# Reshaping a minibinder against a plant dienoyl-CoA reductase

Let us begin with a phenylalanine. It sat in a loop of our target, the 2,4-dienoyl-CoA reductase [(3E)-enoyl-CoA-producing] of flowering plants (Mesangiospermae), and offered its ring to an 85-residue minibinder. Every complex here was modeled, and every binding outcome is a prediction from those models, with nothing measured.

Here is the target: MESPFKADALKGKVALLTGGGSGIGFEISTQFGNHGASIAIMGRRKNVLDDAVSSLRSLGIPAVGFEGDVRKKEDAQRVVEATVKHFGKLDILVNGAAGNFLVSAEDLSPNGFKTVMDIDSVGTFTMCHEALPYLKKGGPGRTSSSGGFILNISATLHYTASWYQIHVSAAKAAVDATTRNLALEWGTDYDIRVNGIAPGPIGDTPGMSKLVPEEINNNVREDMPLYKLGTRWDIAMAAVYLASDAGKYVNGSILPVDGGLWLSKPRHLPKDAVKRFSRSVENRSRAKPDGVPTSKL

And here is the starting binder: SMKYLIQIMFAMADDDDEQYDQLEYMLESFEDEEGKEAFVRSVAEAIASIKDPEDAQRMYNIFRELLEDDPDLLELFEELMRENQ

This is the structural model for those sequences.
């Protein structure tokens, strides 16, 4: 799909992406590179990094991969420093590394809960902390938009819940709090913008299409306000918007990119019932008042 | 019980790397060997339920790689996969 942004929207930027070698993170890496950024990706598995870097370079994108675990401060420091050594600077940090697995709260061990908190919440802050010396380009006397940018990948669990994901929900709530607090402190001190994206369900993955019966897929679509699952491209375009000059006044926001799904829940008054009641009330009202609007809730 | 959750996780993973990570973090969440062995049994059962032979082989390869550093769990997994053929 063709991008609606200018091809040079991120020209000259250096981005470091944790989890940037797979899934949504790889699509963000690819689209940032397609808009002129140089790409560093961080991950735990060398073969995944090597394949991703090869793919990015085949598109003409300057790219490098660094092995590391966001749970380890030493790895975070080393990867940030290696990025700056390789490209000369750091402009954008994307925290896309995440943990997840499905388990009931009754069966979840405290260790399993902690694992996801350590990856998502502590790991996000650790990467931000280690990146700060290289992102803080502004300061007293700074020009507008001179600082770096941080993007934290969240989830739509801020005001909602999902079955068997209590540990992910807790971790992403902490990520969102980190986004807002850093936006305040580092926006004020260093002209750094900090935002989040909360992706909805993604339907362009091989696993989902092969293993879910078509009847279940159709039912999922019917619950969605836009009647379709999102794509990795949809998330990446939101990331380009926020990272580019188009996003220069967006700070401390967590943007849902879920087709409005987080608003969908069973309703006490379903749409068809409300429409039928509204028409019934209008018909009785027309027998009596002149000039009154015919539509009411 | 865990078999159904693992089947859902197979269906929801974005790619092999996410699948590897999900299985690894779930394995790590068990605090004793009894829980880890039950998990390995559930993964073997879930893989045996996969109808497409290429998908079954892909998931087998992922989990086998994950277990390379634990010879006892790897041996258990290999035994279970042979029994389920």
């Amino acid at each position: 799909m063709e991008s609606p942004f200018k091809a040079d929207a991120l020209k000259g930027k250096v981005a470091l992406l944790t989890g940037g070698g797979s899934g949504i993170g790889f699509e963000i890496s690819t689209q940032f590179g397609n808009h002129g950024a140089s790409i560093a990706i961080m991950g735990r598995r060398k073969n995944v990094l090597d394949d991703a870097v090869s793919s990015l370079r085949s598109l003409g994108i300057p790219a490098v991969g660094f092995e590391g675990d966001v749970r380890k401060k030493e790895d975070a420091q080393r990867v940030v420093e290696a990025t700056v050594k390789h490209f000369g600077k750091l402009d954008i940090l994307v925290n896309g590394a995440a943990g997840n697995f499905l388990v009931s709260a009754e069966d979840l061990s405290p260790n399993g809960f902690k694992t996801v908190m350590d990856i998502d919440s502590v790991g996000t802050f650790t990467m931000c902390h280690e990146a700060l010396p290289y992102l803080k380009k502004g300061g007293p006397g700074r020009t507008s938009s001179s600082g770096g940018f941080i993007l934290n990948i969240s989830a739509t669990l801020h005001y909602t819940a999902s079955w068997y994901q209590i540990h992910v929900s807790a971790a992403k709530a902490a990520v969102d709090a980190t986004t807002r607090n850093l936006a305040l402190e580092w926006g004020t001190d260093y002209d750094i913008r900090v935002n989040g994206i909360a992706p909805g369900p993604i339907g362009d993955t091989p696993g989902m299409s092969k293993l879910v019966p078509e009847e279940i897929n159709n039912n999922v679509r019917e619950d969605m306000p836009l009647y379709k699952l999102g794509t990795r491209w949809d998330i990446a375009m939101a990331a380009v918007y926020l990272a580019s000059d188009a996003g220069k006044y967006v700070n401390g926001s967590i943007l849902p990119v879920d087709g409005g799904l987080w608003l969908s829940k069973p309703r006490h008054l379903p749409k068809d019932a409300v429409k039928r009641f509204s028409r019934s009330v209008e018909n009785r009202s027309r027998a009596k008042p002149d000039g009154v609007p015919t539509s009411k809730l | 019980s865990m078999k159904y959750l693992i089947q859902i996780m197979f269906a929801m993973a974005d790619d092999d790397d996410e699948q590897y990570d999900q299985l690894e973090y779930m394995l790590e969440s068990f605090e004793d060997e009894e829980g880890k062995e039950a998990f390995v049994r559930s993964v073997a059962e879930a893989i045996a339920s996969i109808k497409d032979p290429e998908d079954a082989q892909r998931m087998y390869n992922i989990f086998r790689e994950l277990l390379e550093d634990d010879p006892d769990l790897l041996e258990l997994f290999e035994e279970l996969m042979r029994e389920n053929q």

That phenylalanine was Phe101. Together with its neighbor Leu102, it made a greasy patch that met the binder's first two helices. Nearby, the target's Arg44, Arg45 and Arg71 paired with acidic binder side chains. We will compare each mutant with the current lead, the best design up to that point, beginning with the starting binder.

## Mutant 1: S29A

Introduced into this binder, S29A was a neutral change for predicted binding. Ser29, in the binder's second helix, had leaned on target Phe101 and hydrogen-bonded through its backbone to target Ser109. Alanine gave up the ring contact, kept the backbone bond and added one to target Asn111, while binder Glu31 loosened its hold on Ser109 and Asn111. The gains and losses may have canceled, and the current lead stayed.

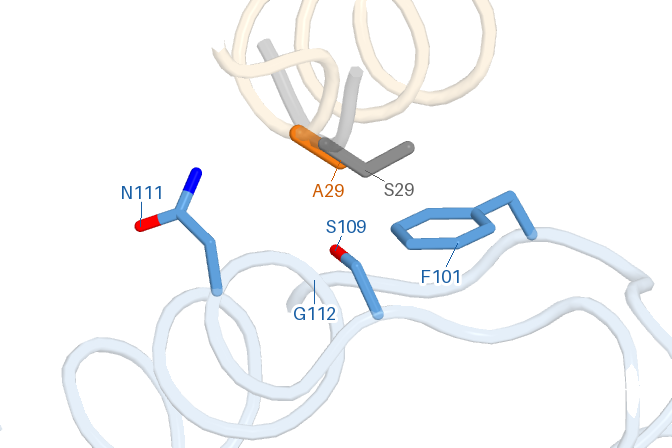
S29A, with the old side chain in gray, the new one in orange, and target Phe101, Ser109, Asn111 and Gly112 in blue. Dashes in these pictures mark polar contacts in a single prediction; the text follows the consensus of the predictions, so the two can differ.

## Mutant 2: D15K

Following D15K, predicted affinity for the target decreased relative to the current lead. Asp15, in the loop between the binder's first two helices, had hydrogen-bonded to the backbone of target Gly23. Lysine merely rested against target Ser22, and binder Asp17 lost its own hold on that serine. A carboxylate can accept a hydrogen bond from a backbone amide and a lysine side chain cannot, which probably mattered here. Asp15 stayed.

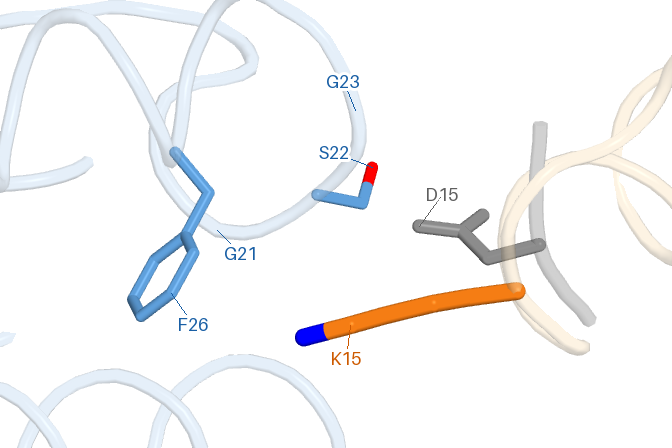
D15K beside target Gly21, Ser22, Gly23 and Phe26.

## Mutant 3: I8S/D14G/Y25N/E31D

Computed affinity following I8S/D14G/Y25N/E31D turned out lower. Notice that every side chain shrank. In the binder's first helix, Ser8 let go of target Leu102, and in its loops, Gly14 only grazed target Thr205 while Asp31 lost target Ser109 and the hydrogen bond to Asn111. In the second helix, Asn25 still hydrogen-bonded to target Arg44 but no longer reached Thr115 or Ile119. Binder Asp15 and Asp17 also lost their bonds to target Gly23 and Ser22. No single substitution could take the blame, and none was kept.

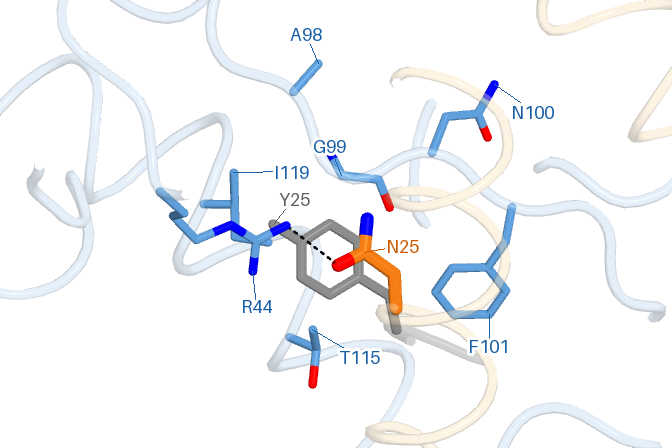
Y25N among target Arg44, Gly99, Phe101, Thr115 and Ile119.

## Mutant 4: D14Q

With D14Q, the complex was predicted to form more readily. Asp14, in the binder's loop, had only brushed target Gly23, Ile24 and Thr205. Glutamine settled against Ile24 and Thr205 and hydrogen-bonded to the Ile24 backbone. Its extra methylene and neutral amide plausibly let it reach a spot that suited a short, charged group poorly. Farther off, binder Asp52 came into contact with target Lys210. This mutant became the current lead.

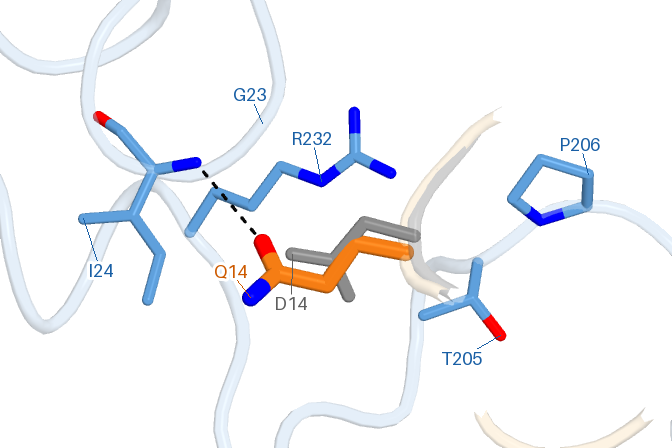
D14Q with target Gly23, Ile24, Thr205, Pro206 and Arg232.

## Mutant 5: I8L/M9Q/D16P/M26W

Introduced together, I8L/M9Q/D16P/M26W improved predicted binding. In the binder's first helix, Leu8 kept target Leu102 and also reached Ile216. Gln9 lay against target Phe101 and Leu102, as methionine had, and added a hydrogen bond to the Leu102 backbone.

In the binder's second helix, Trp26 took over methionine's contact with Phe101, and Pro16 hardly met target Arg45, much like the aspartate before it. Proline often suits the start of a helix, so it may have helped the fold. We cannot divide the credit, and all four substitutions passed into the current lead.

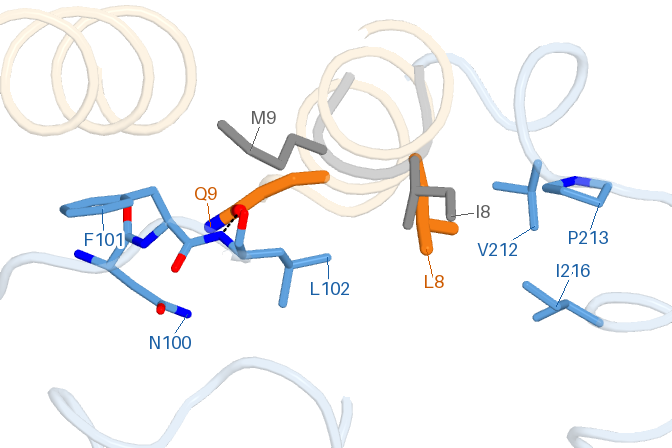
M9Q and I8L near target Asn100, Phe101, Leu102, Val212, Pro213 and Ile216.

## Mutant 6: E24D

With the current lead as reference, modeled affinity increased following E24D. This position in the binder's second helix formed a salt bridge with target Arg44 both before and after, so the contacts did not explain the gain. Perhaps the shorter side chain gave up less freedom in holding the same charge pair. Asp24 was carried forward.

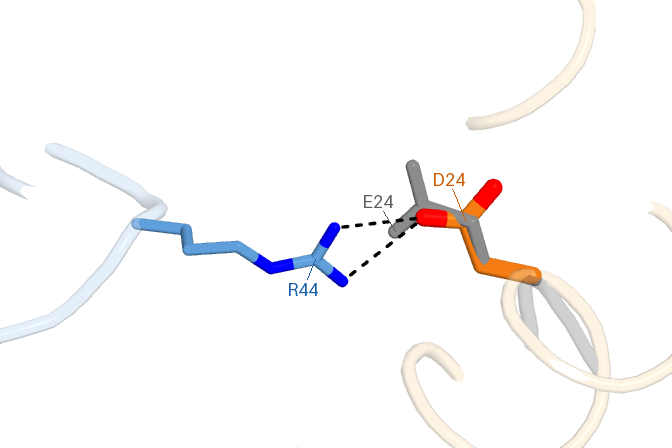
E24D next to target Arg44.

## Mutant 7: Y20H

Predicted affinity after Y20H turned out essentially unchanged. Tyr20, in the binder's second helix, had lain against target Arg45, and histidine did likewise, suggesting that either flat ring could serve. Binder Arg58 lost touch with target Met208 at no evident cost, which is worth remembering. The current lead kept its tyrosine.

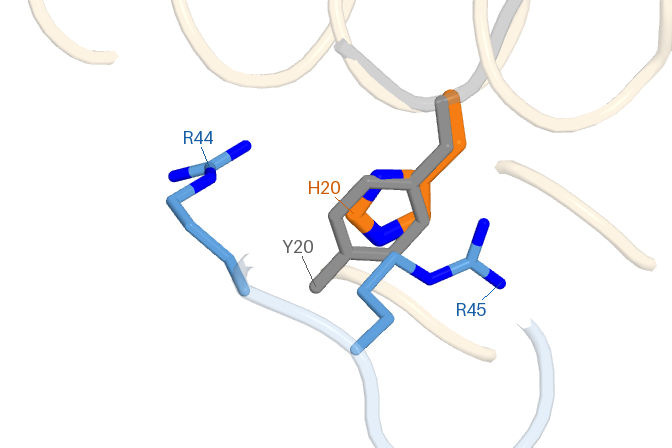
Y20H alongside target Arg44 and Arg45.

## Mutant 8: Y25Q

Upon Y25Q, the complex was expected to form less readily. Binder Tyr25 had nestled among target Arg44, Gly99, Phe101, Thr115 and Ile119, with a hydrogen bond to the arginine. Glutamine preserved much of that packing and even bonded to the backbone of target Asn100, but it lost Arg44 altogether. Binder Leu5 and Arg58 also parted from target Leu102 and Met208, respectively. A flexible amide seemed a poor substitute for a broad ring tipped with a hydroxyl, and Tyr25 remained.

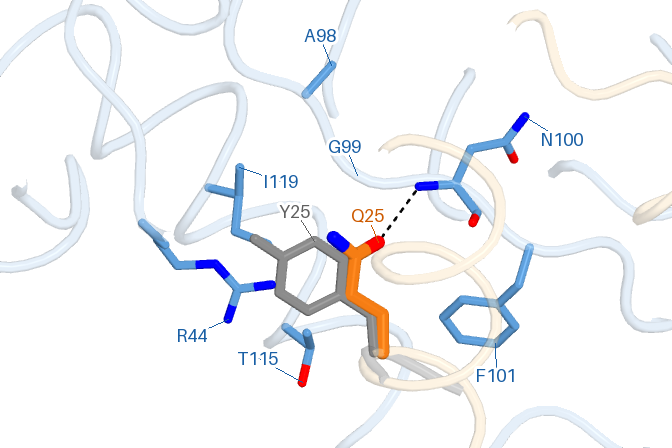
Y25Q surrounded by target Arg44, Gly99, Asn100, Phe101, Thr115 and Ile119.

## Mutant 9: Y25N

Introduced on its own, Y25N was a setback for predicted binding. Of the tyrosine's partners on the target, the short asparagine retained only Phe101. We met this substitution in company in mutant 3, and here it was enough to do harm alone. Taken with glutamine, it suggested that this pocket needed the reach and bulk of the ring. The current lead stood.

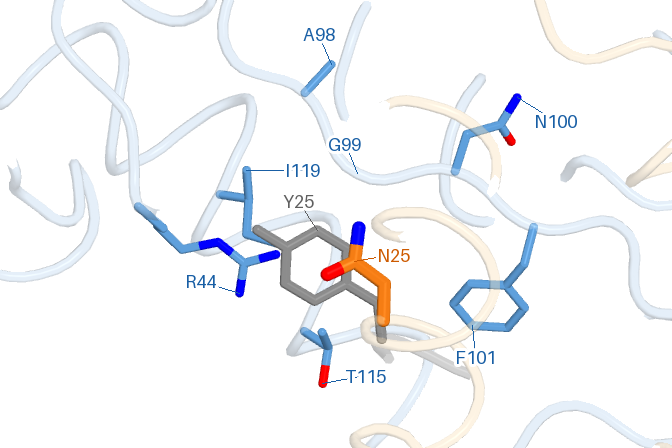
Y25N with target Arg44, Ala98 through Phe101, Thr115 and Ile119.

## Mutant 10: L5E/D17F/D52E/E65V

Following L5E/D17F/D52E/E65V, computed affinity fell far below that of the current lead. Consider target Arg45, which had formed salt bridges with Asp17 in the binder's second helix and Glu65 in its fourth. Phe17 still touched target Ser22 and Val48, but lost the hydrogen bond to Ser22 and offered Arg45 only a backbone bond. Val65 made no lasting contact.

Meanwhile, Glu52 in a binder loop dropped target Lys210, and Glu5 in the first helix placed a charge against target Leu102 and Tyr164. Stripping Arg45 of its acidic partners and charging a greasy contact were both plausible causes, though neither was tested alone. The whole set was discarded.

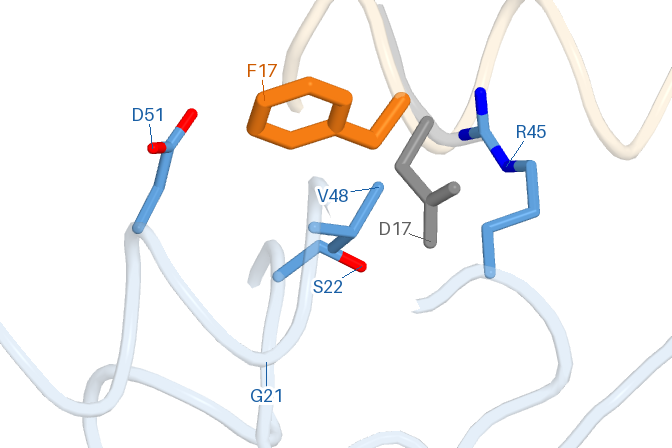
D17F near target Gly21, Ser22, Arg45, Val48 and Asp51.

## Mutant 11: A13L

Modeled affinity following A13L came out lower. Ala13, in the binder's loop, had just skimmed target Thr205 and Met208, and leucine found no stable partner. Contacts shifted elsewhere: binder Gln9, Glu18 and Gln22 picked up target Asn100, Gly23 and Ala98, respectively. Against that, binder Gln9 lost its packing with target Leu102, Asp17 its hydrogen bond to Ser22, and Tyr25 its contact with Thr115. The added bulk may have changed how the loop seated both helices. Alanine was retained.

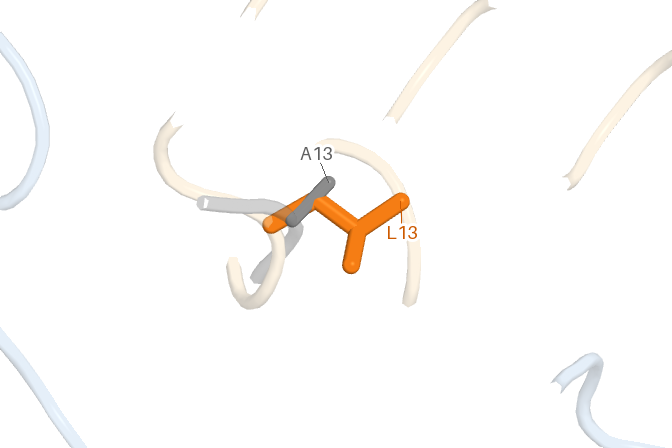
A13L, with no target residue close enough to be drawn.

## Mutant 12: Q9F

With Q9F, the complex was predicted to form less readily. The new ring in the binder's first helix touched target Asn100, Phe101 and Leu102, but could not make glutamine's hydrogen bond to the Leu102 backbone. Binder Tyr4, Leu8 and Asp55 gained contacts with target Pro213, Leu102 and Lys210, respectively, while binder Arg58 lost Met208. Even beside a greasy patch, then, a well-placed hydrogen bond appeared to be worth more than extra hydrophobic surface. Gln9 stayed.

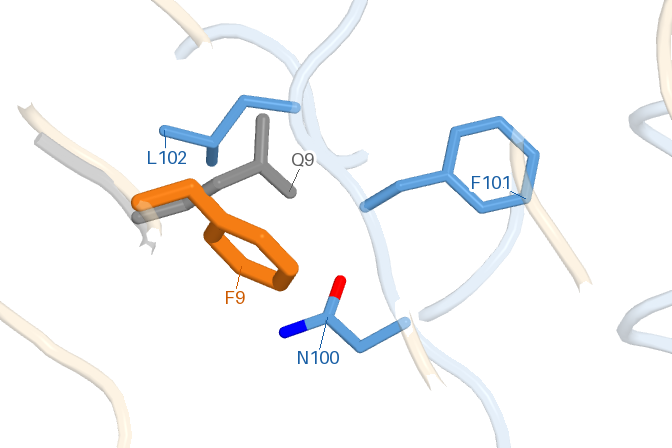
Q9F beside target Asn100, Phe101 and Leu102.

## Mutant 13: W26H

Introduced into the current lead, W26H was neutral for predicted binding. Histidine in the binder's second helix met target Phe101 as tryptophan had, and binder Leu8 regained a contact with target Leu102. A smaller ring apparently sufficed, but with no clear gain, Trp26 was kept.

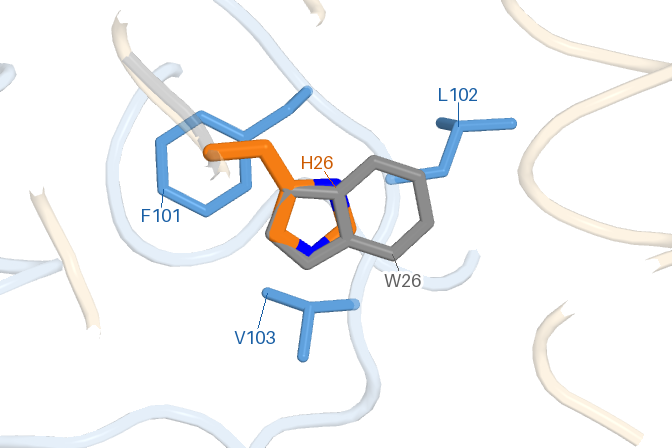
W26H with target Phe101, Leu102 and Val103.

## Mutant 14: D52Y

Expected affinity following D52Y was maintained at about the level of the current lead. In this binder loop, tyrosine still lay against target Lys210 but gave up aspartate's salt bridge. Either that bridge was worth little, as exposed ones often are, or the ring's packing made up for it. The substitution was not adopted.

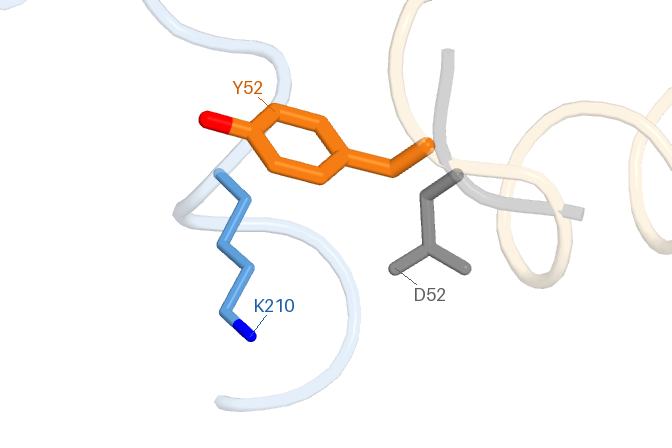
D52Y next to target Lys210.

## Mutant 15: W26I

Predicted affinity after W26I turned out lower. Isoleucine still touched target Phe101, but farther along the binder, Ser29 slipped off that ring, and Glu31 lost target Ser109 and its bond to the Asn111 backbone. Since histidine had been tolerated, shape probably mattered more than greasiness: a side chain branched close to the backbone may have disturbed the end of the helix. Trp26 stayed in place.

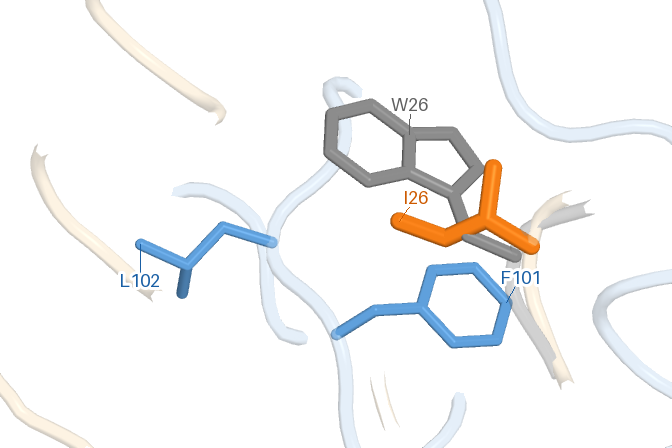
W26I beside target Phe101 and Leu102.

## Mutant 16: A11S/P16Y/Q19N/E65D

Upon A11S/P16Y/Q19N/E65D, the modeled complex formed less readily. Position 11, in the binder's first helix, traded target Leu211 for Val212. In the second helix, Tyr16 kept proline's contact with target Met208, but Asn19 drew back from that methionine, as did Arg58 in the fourth helix. Binder Leu8 replaced Leu5 against target Leu102, and the shortened Asp65 lost the salt bridge to target Arg45. Any of these could have contributed, and the set was dropped.

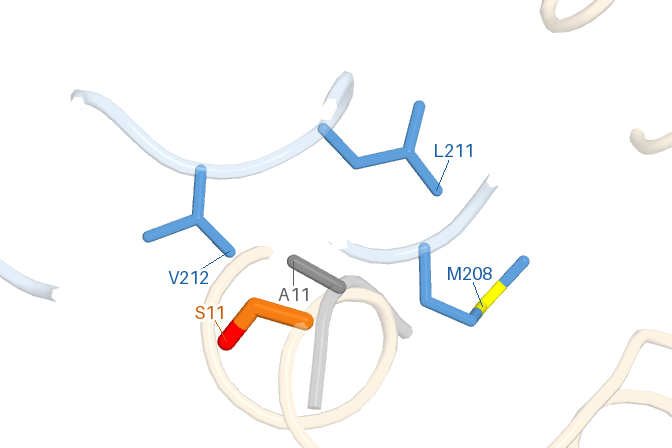
A11S near target Met208, Leu211 and Val212.

## The resulting design: I8L/M9Q/D14Q/D16P/E24D/M26W

The best design overall was mutant 6, which also carried the substitutions of mutants 4 and 5. It was predicted to bind far better than the starting binder, and its interface was modeled with confidence.

Here is its sequence: SMKYLIQLQFAMAQDPDEQYDQLDYWLESFEDEEGKEAFVRSVAEAIASIKDPEDAQRMYNIFRELLEDDPDLLELFEELMRENQ

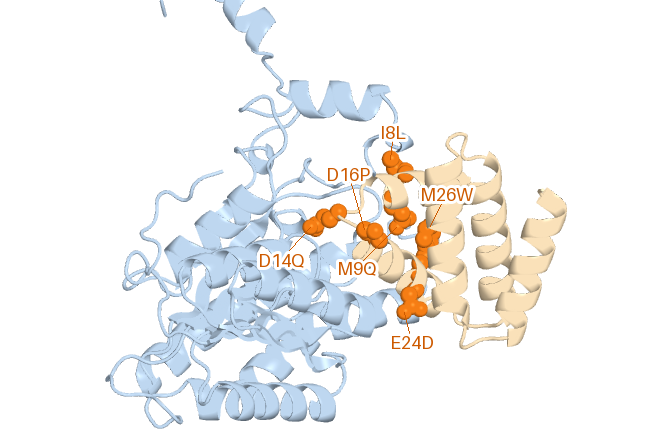
The whole final complex, with the target in pale blue, the binder in pale orange, and side chains that differ from the start as orange spheres.

## What this target wants from a binder

So what should you take away? Around target Phe101, the predictions favored tyrosine at binder position 25, spanning from target Arg44 to Thr115 and Ile119, and a flat ring at position 26, either tryptophan or histidine. They preferred glutamine to phenylalanine at position 9, where it could bond to the target's backbone. Leucines at binder positions 5 and 8 and proline at 16 belonged to the best design, although none was examined alone.

On the polar side, the predictions favored glutamine at binder position 14, against target Ile24 and Thr205, and aspartate at 15, by the Gly23 backbone. The best design met the target's arginines with acids: Asp21 and Asp24 for Arg44, Asp17 and Glu65 for Arg45, and Glu28 for Arg71. Length seemed to count as well as charge, since aspartate outdid glutamate at 24. Binder positions 20, 29 and 52 each tolerated the one alternative tried alone.

The predictions argued against amides at binder position 25, isoleucine at 26, lysine at 15 and a bulky leucine at 13. Less certainly, because those substitutions came in groups, they also argued against putting a charge at position 5 or taking away the acids that reached target Arg45.